The site posed a problem of mixed chemistry: an acidic helix with a small nonpolar patch, next to a loop and strand with exposed backbone. A binder had to cover that patch while finding partners for the charged and polar groups around it. The target was a barstar (barnase inhibitor) domain-containing protein from Intrasporangiaceae, and the binder a 91-residue helical miniprotein. Binding was never measured; all structures and outcomes here were computed.

Target sequence: MRVLNDRVDLDGLIADAVEEGRQVQVIPGRATKQATLEAFSQELNFPEWFGMNLDALADCLDTLARESEGEWEIVWDGIAELRRDDPRAAAGIESILRELNDEHPKVHVTLINR

Starting binder, the first working design: QKRRYFSREDVEKVADRILRLAKAEGDERLERIIERLVEQYGGPYSLKNQLNLMYRLLRYLMRKGGSFSGLDREDVRDAFRLIKELLRRAQ

This is the structural model for those sequences.
Amino acid sequence: MRVLNDRVDLDGLIADAVEEGRQVQVIPGRATKQATLEAFSQELNFPEWFGMNLDALADCLDTLARESEGEWEIVWDGIAELRRDDPRAAAGIESILRELNDEHPKVHVTLINR
Amino acid sequence: QKRRYFSREDVEKVADRILRLAKAEGDERLERIIERLVEQYGGPYSLKNQLNLMYRLLRYLMRKGGSFSGLDREDVRDAFRLIKELLRRAQ
Repeated sequence: MRVLNDRVDLDGLIADAVEEGRQVQVIPGRATKQATLEAFSQELNFPEWFGMNLDALADCLDTLARESEGEWEIVWDGIAELRRDDPRAAAGIESILRELNDEHPKVHVTLINR
Repeated sequence: QKRRYFSREDVEKVADRILRLAKAEGDERLERIIERLVEQYGGPYSLKNQLNLMYRLLRYLMRKGGSFSGLDREDVRDAFRLIKELLRRAQ
């Protein structure tokens, strides 16, 4: 898992990842835990029964990683607002994403601190 | 529940339009990238995500220079307009 700053050229990062054969998902930053969980659910097509909590996020991400083929790039773009306004939720989600990358080497994770 | 306001056919039409532009300009990198993006179906991939990636890729390539940079081409603007319209419908 890598953490990049606000100087990153996200569109170029995406172009490079796609060119390398990675399947790219960009998760937009949000101000609250619930809005962040909704963004993950929407962008990653979580099932309708998604429980909107961190345990459910971890389970859905792990299932997704096990069931998907090929390599991925998950980009959480804009983590600064949540880190400021709900640091416990931000740390929890960051830990889940780090574990996802550690447990699934084909799943690449990039956080953009902006 | 998120509703889908466009289909796989809509995404393929956008991709085909970008591919034709890339081929006309000899932009082999854009051709390769779009071809790989179109092949990514199902699983974690939503059609909205594919469309967002196409928008970002087109924007990146126009900004970085090359055949599309600084050009006031109607077909490039039509591609952007179509992408923005489809994304606005996908709530």

Every swap was made in the binder, and each variant was compared with the working design, the best so far.

## Variant 1: I33P

The I33P variant was predicted to bind far more weakly than the working design. Binder Ile33, in helix 2, had rested against target Ala15, Val18 and Glu19; with proline, no reliable complex emerged. Proline lacks a backbone NH and probably distorted the helix while also covering less of the patch.

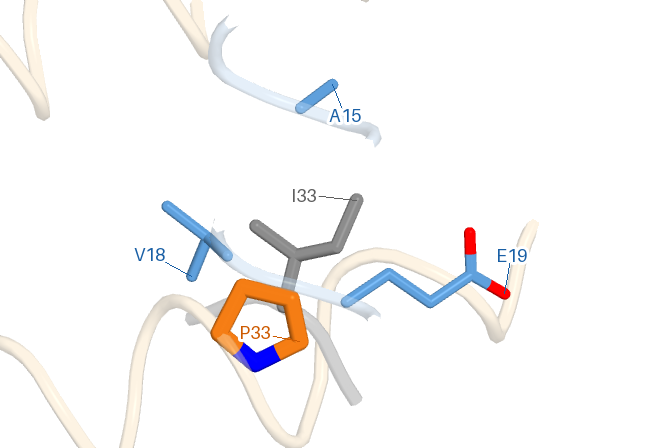
I33P near target Ala15, Val18 and Glu19, with the old side chain gray, the new one orange and target residues blue. Each close-up shows one of several predicted models, with close polar atoms joined by dashes; only those that persist from model to model count as bonds in the text.

## Variant 2: Y41N+S46D

Predicted engagement of the target intensified with Y41N+S46D, which became the working design. In the binder's loop, Asn41 grazed target Gln23, whereas Tyr41 had made no lasting contact. Asp46 gave up serine's marginal contacts with target Glu43 and Asn45, and binder Tyr45 left target Gln25. These shifts did not explain the gain, and neither swap was tested alone.

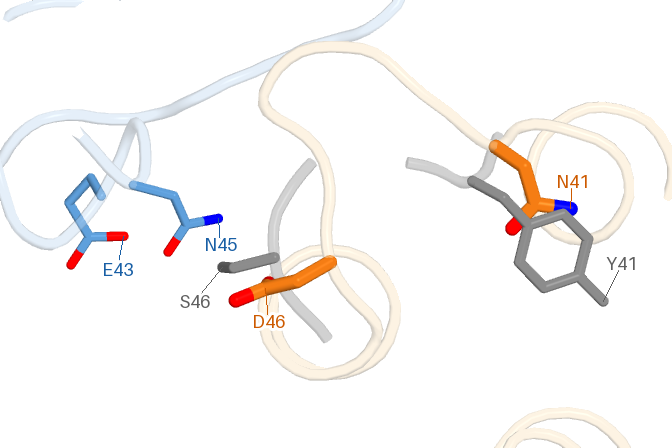
S46D and Y41N, with target Glu43 and Asn45.

## Variant 3: D75E

D75E was evaluated next, and the computed call was favorable, so it was kept. Neither acid at this helix 4 position held a contact with the target, although binder Arg36 newly leaned on target Val18. Glutamate suits helices better than aspartate and may have steadied the fold.

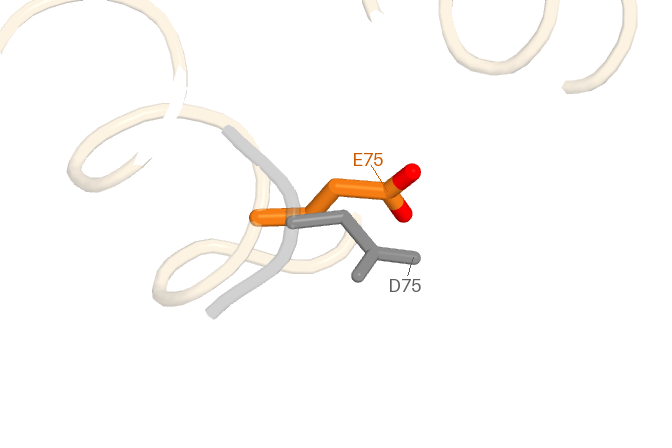
D75E, with no target residue close enough to draw.

## Variant 4: N49L+R59K

With N49L+R59K, the binder appeared in the prediction to bind much less tightly. In helix 3, binder Asn49 had hydrogen-bonded to the backbone of target Val24, and Arg59 had formed a salt bridge with target Asp11. The variant had no dependable placement. Leucine's side chain cannot hydrogen-bond while lysine keeps the charge, making N49L the likelier cause, though this was not isolated.

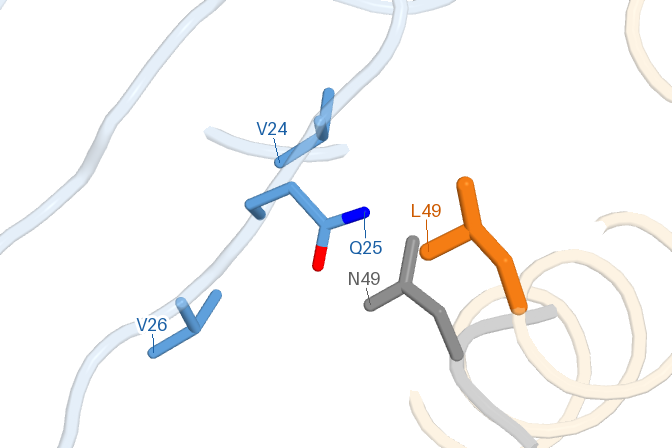
N49L, with target Val24, Gln25 and Val26.

## Variant 5: I33F+N49L

For I33F+N49L, the predicted outcome was a large loss of affinity. Again the complex could not be modelled with confidence. The pair put a bulky ring where binder Ile33 had met target Ala15, Val18 and Glu19, and removed the side chain that bonded to target Val24. Either change could have been responsible.

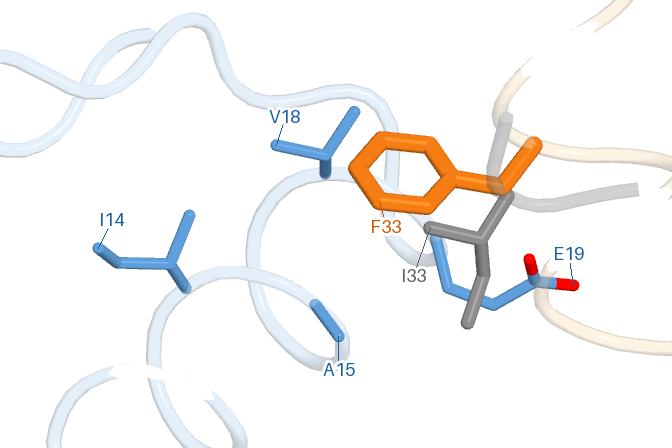
I33F, with target Ile14, Ala15, Val18 and Glu19.

## Variant 6: R56H

The R56H variant was expected to bind more strongly and became the working design. Binder His56, in helix 3, kept arginine's packing against target Leu10, Asp11 and Ile14, but traded the salt bridge to Asp11 for a hydrogen bond. Binder Arg59 also settled against Asp11, and binder Asn49 against target Gln25. With Arg59 and Arg63 already pairing with Asp11, a compact polar ring may have fitted better than another positive charge.

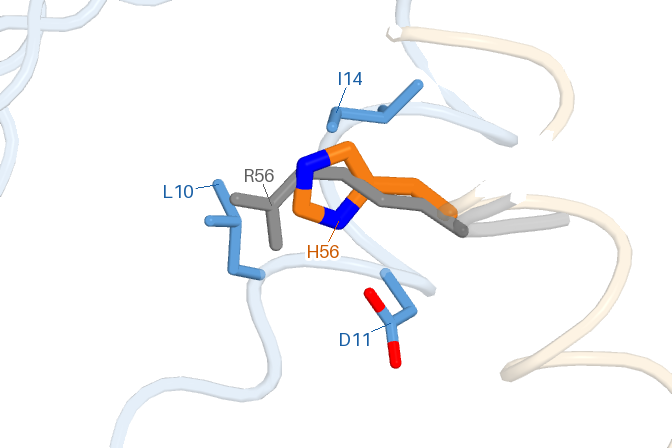
R56H, with target Leu10, Asp11 and Ile14.

## Variant 7: K13E

Modelled engagement persisted essentially unchanged with K13E, and the swap was not kept. Neither residue at this helix 1 position reached the target consistently, which probably explained why a charge reversal mattered so little.

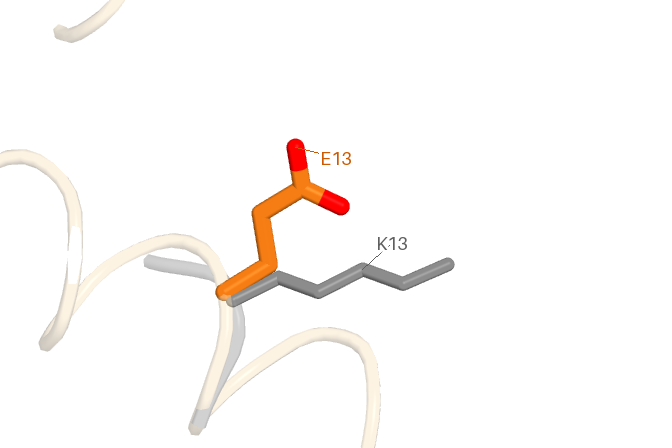
K13E, with no target residue near enough to show.

## Variant 8: R36K

The computed verdict on R36K was neutral, leaving the working design as it was. Binder Arg36, in helix 2, had touched target Val18 and hydrogen-bonded to the backbone of target Glu19. Lysine preserved that bond and lay against Glu19 instead, suggesting that either long donor could serve.

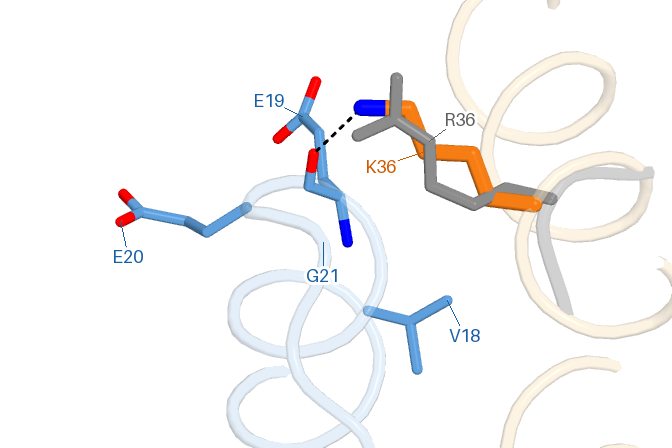
R36K, with target Val18, Glu19, Glu20 and Gly21.

## Variant 9: L19K+E25T+F68N

With L19K+E25T+F68N, the binder was predicted to bind more tightly, and all three swaps were carried forward. Binder positions 19 and 25, in helix 1, and 68, in a loop, made no lasting target contact before or after. Binder Asn49 lost its packing on target Gln25. The contacts did not account for the gain, and no single swap could be credited.

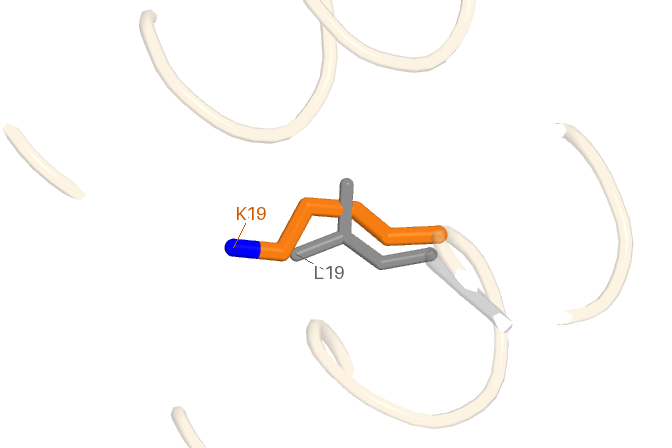
L19K, with no target residue within drawing range.

## Variant 10: G65H

G65H brought no appreciable change in predicted affinity and was set aside. Histidine added bulk to the binder's helix 3 but, like glycine, found no steady partner on the target.

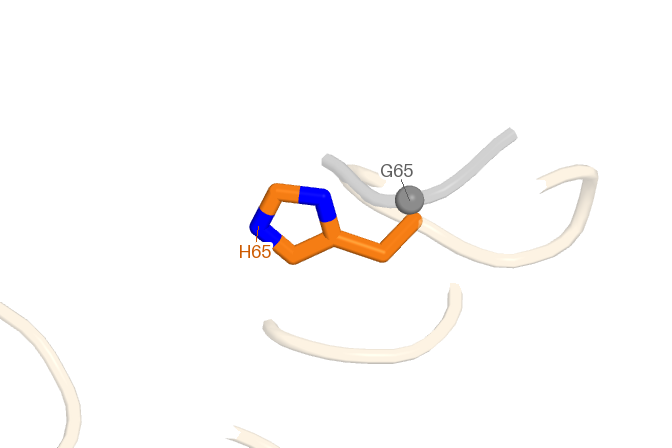
G65H, with no target residue close enough to draw.

## Variant 11: R36K

R36K, retried on the updated working design, was expected to bind on par with it and was not kept. Binder Arg36 now packed against both target Val18 and Glu19. Lysine retained the Glu19 packing and backbone hydrogen bond, so the Val18 contact seemed dispensable.

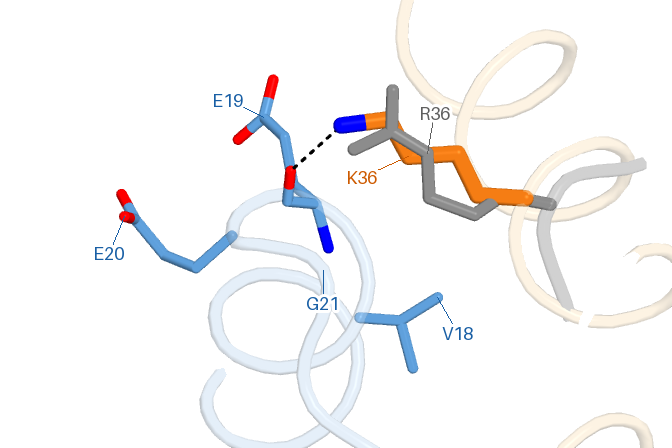
R36K beside target Val18, Glu19, Glu20 and Gly21.

## Variant 12: R36H+N49H+R63K

Predicted engagement waned sharply with R36H+N49H+R63K. Binder His36 only grazed target Val18 and Glu19 and lost the backbone hydrogen bond. His49 kept the bond to target Val24 and added packing on Val24 and Gln25, plus a hydrogen bond to Gln25. Lys63, in helix 3, preserved the salt bridges to target Asp9 and Asp11. Histidine's shorter reach at position 36 was a plausible cause, but the other swaps could not be cleared.

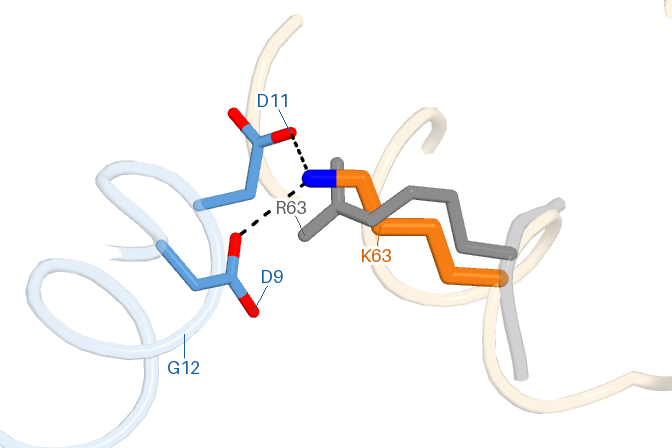
R63K, with target Asp9, Asp11 and Gly12.

## Variant 13: R36K+Q40M

R36K+Q40M was assessed as neutral for predicted binding and was not adopted. Binder Lys36 again held the backbone of target Glu19. In the binder's loop, Gln40 had hydrogen-bonded to the backbone of target Arg22 and touched Gln23; Met40 instead spread across target Val18, Gly21, Arg22 and Gln23. The broader packing may have offset the lost bond.

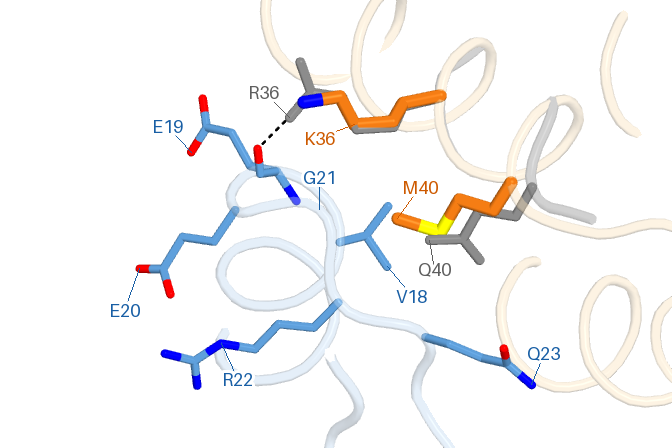
Q40M and R36K, with target Val18, Glu19, Glu20, Gly21, Arg22 and Gln23.

## Variant 14: I33F

With I33F alone, the modelled binder held the target far less tightly. Phe33 retained only target Val18 of isoleucine's partners, and the binder shifted. Binder Arg29 lost its salt bridges to target Asp16 and Glu19, bonding to the Glu19 backbone instead. Binder Arg36 left Val18, and binder Asp27 came near the like-charged Glu19. The ring was apparently too large for this spot, which could also have explained variant 5.

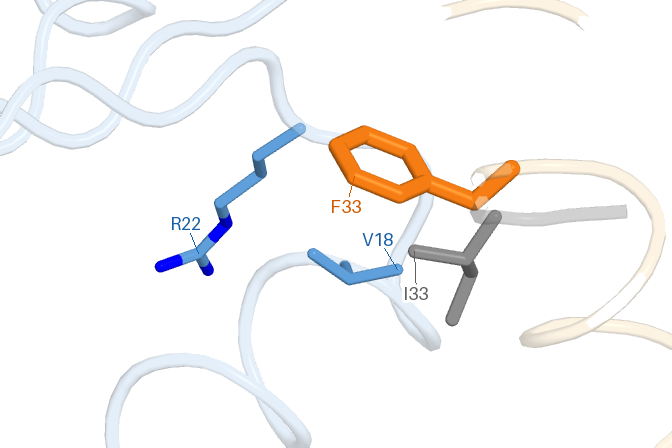
I33F with target Val18 and Arg22, the old binder laid onto the new pose.

## Variant 15: R29K+L53F

For R29K+L53F, the prediction was a steep loss of affinity. Binder Arg29, in helix 2, had bridged target Asp16 and Glu19, while Leu53, in helix 3, had nestled against target Ile14 and Val24. No trustworthy complex remained. Lysine may have spanned the acids less well, or phenylalanine may have crowded the patch; the effects were not separated.

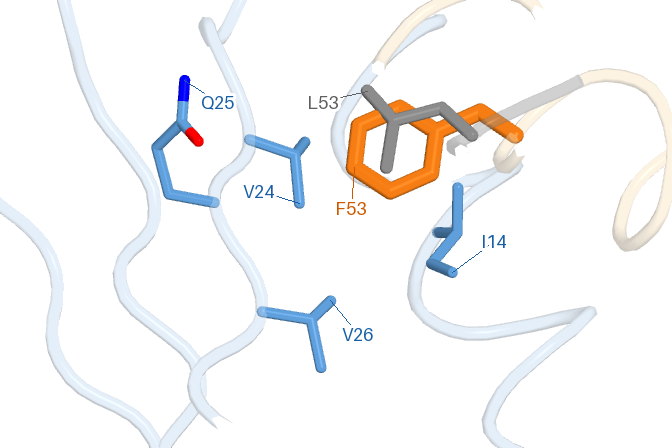
L53F, with target Ile14, Val24, Gln25 and Val26.

## Variant 16: N52D

The N52D variant was predicted to bind about as well as the working design and was not kept. Binder Asn52, in helix 3, had only brushed target Glu43. Aspartate placed a like charge nearby, apparently at little cost on this edge of the interface.

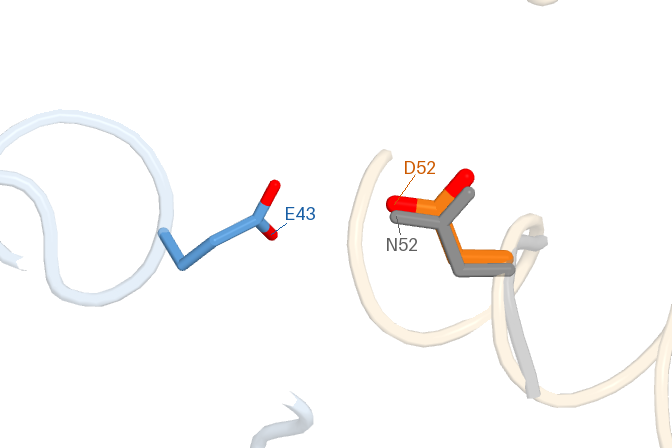
N52D, with target Glu43.

## What the target wanted

The best design was variant 9, combining L19K, E25T, Y41N, S46D, R56H, F68N and D75E. It had a confidently modelled interface and was predicted to bind far better than the starting binder.

Final sequence: QKRRYFSREDVEKVADRIKRLAKATGDERLERIIERLVEQNGGPYDLKNQLNLMYHLLRYLMRKGGSNSGLDREEVRDAFRLIKELLRRAQ

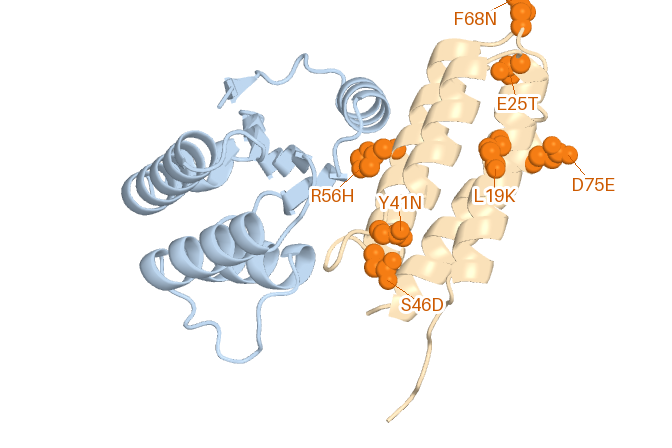
The final complex, with the target pale blue, the binder pale orange and side chains differing from the start as orange spheres.

The predictions favored a moderately sized aliphatic center: binder Ile33 against target Ala15 and Val18, Leu53 against Ile14 and Val24, and Leu57 against Ala15, with binder Tyr60 alongside. Around it they favored positive charge, with binder Arg29 meeting target Asp16 and Glu19, Arg59 meeting Asp11, and Arg63 meeting Asp9 and Asp11. At binder position 56, histidine was preferred to arginine.

Hydrogen bonds to the target's backbone completed the interface. Binder position 36 accepted arginine or lysine for reaching target Glu19, while position 40 tolerated methionine in place of its bond, at least alongside Lys36. Binder Asn49, bonded to target Val24, seemed best retained: every variant replacing it fared much worse, though always with other swaps present.

The clearest things to avoid were proline and phenylalanine at binder position 33. Histidine at 36, lysine at 29 and phenylalanine at 53 were suspect only from combinations. Most retained swaps made little or no target contact, so the predictions favored preserving the center while exploring the scaffold around it.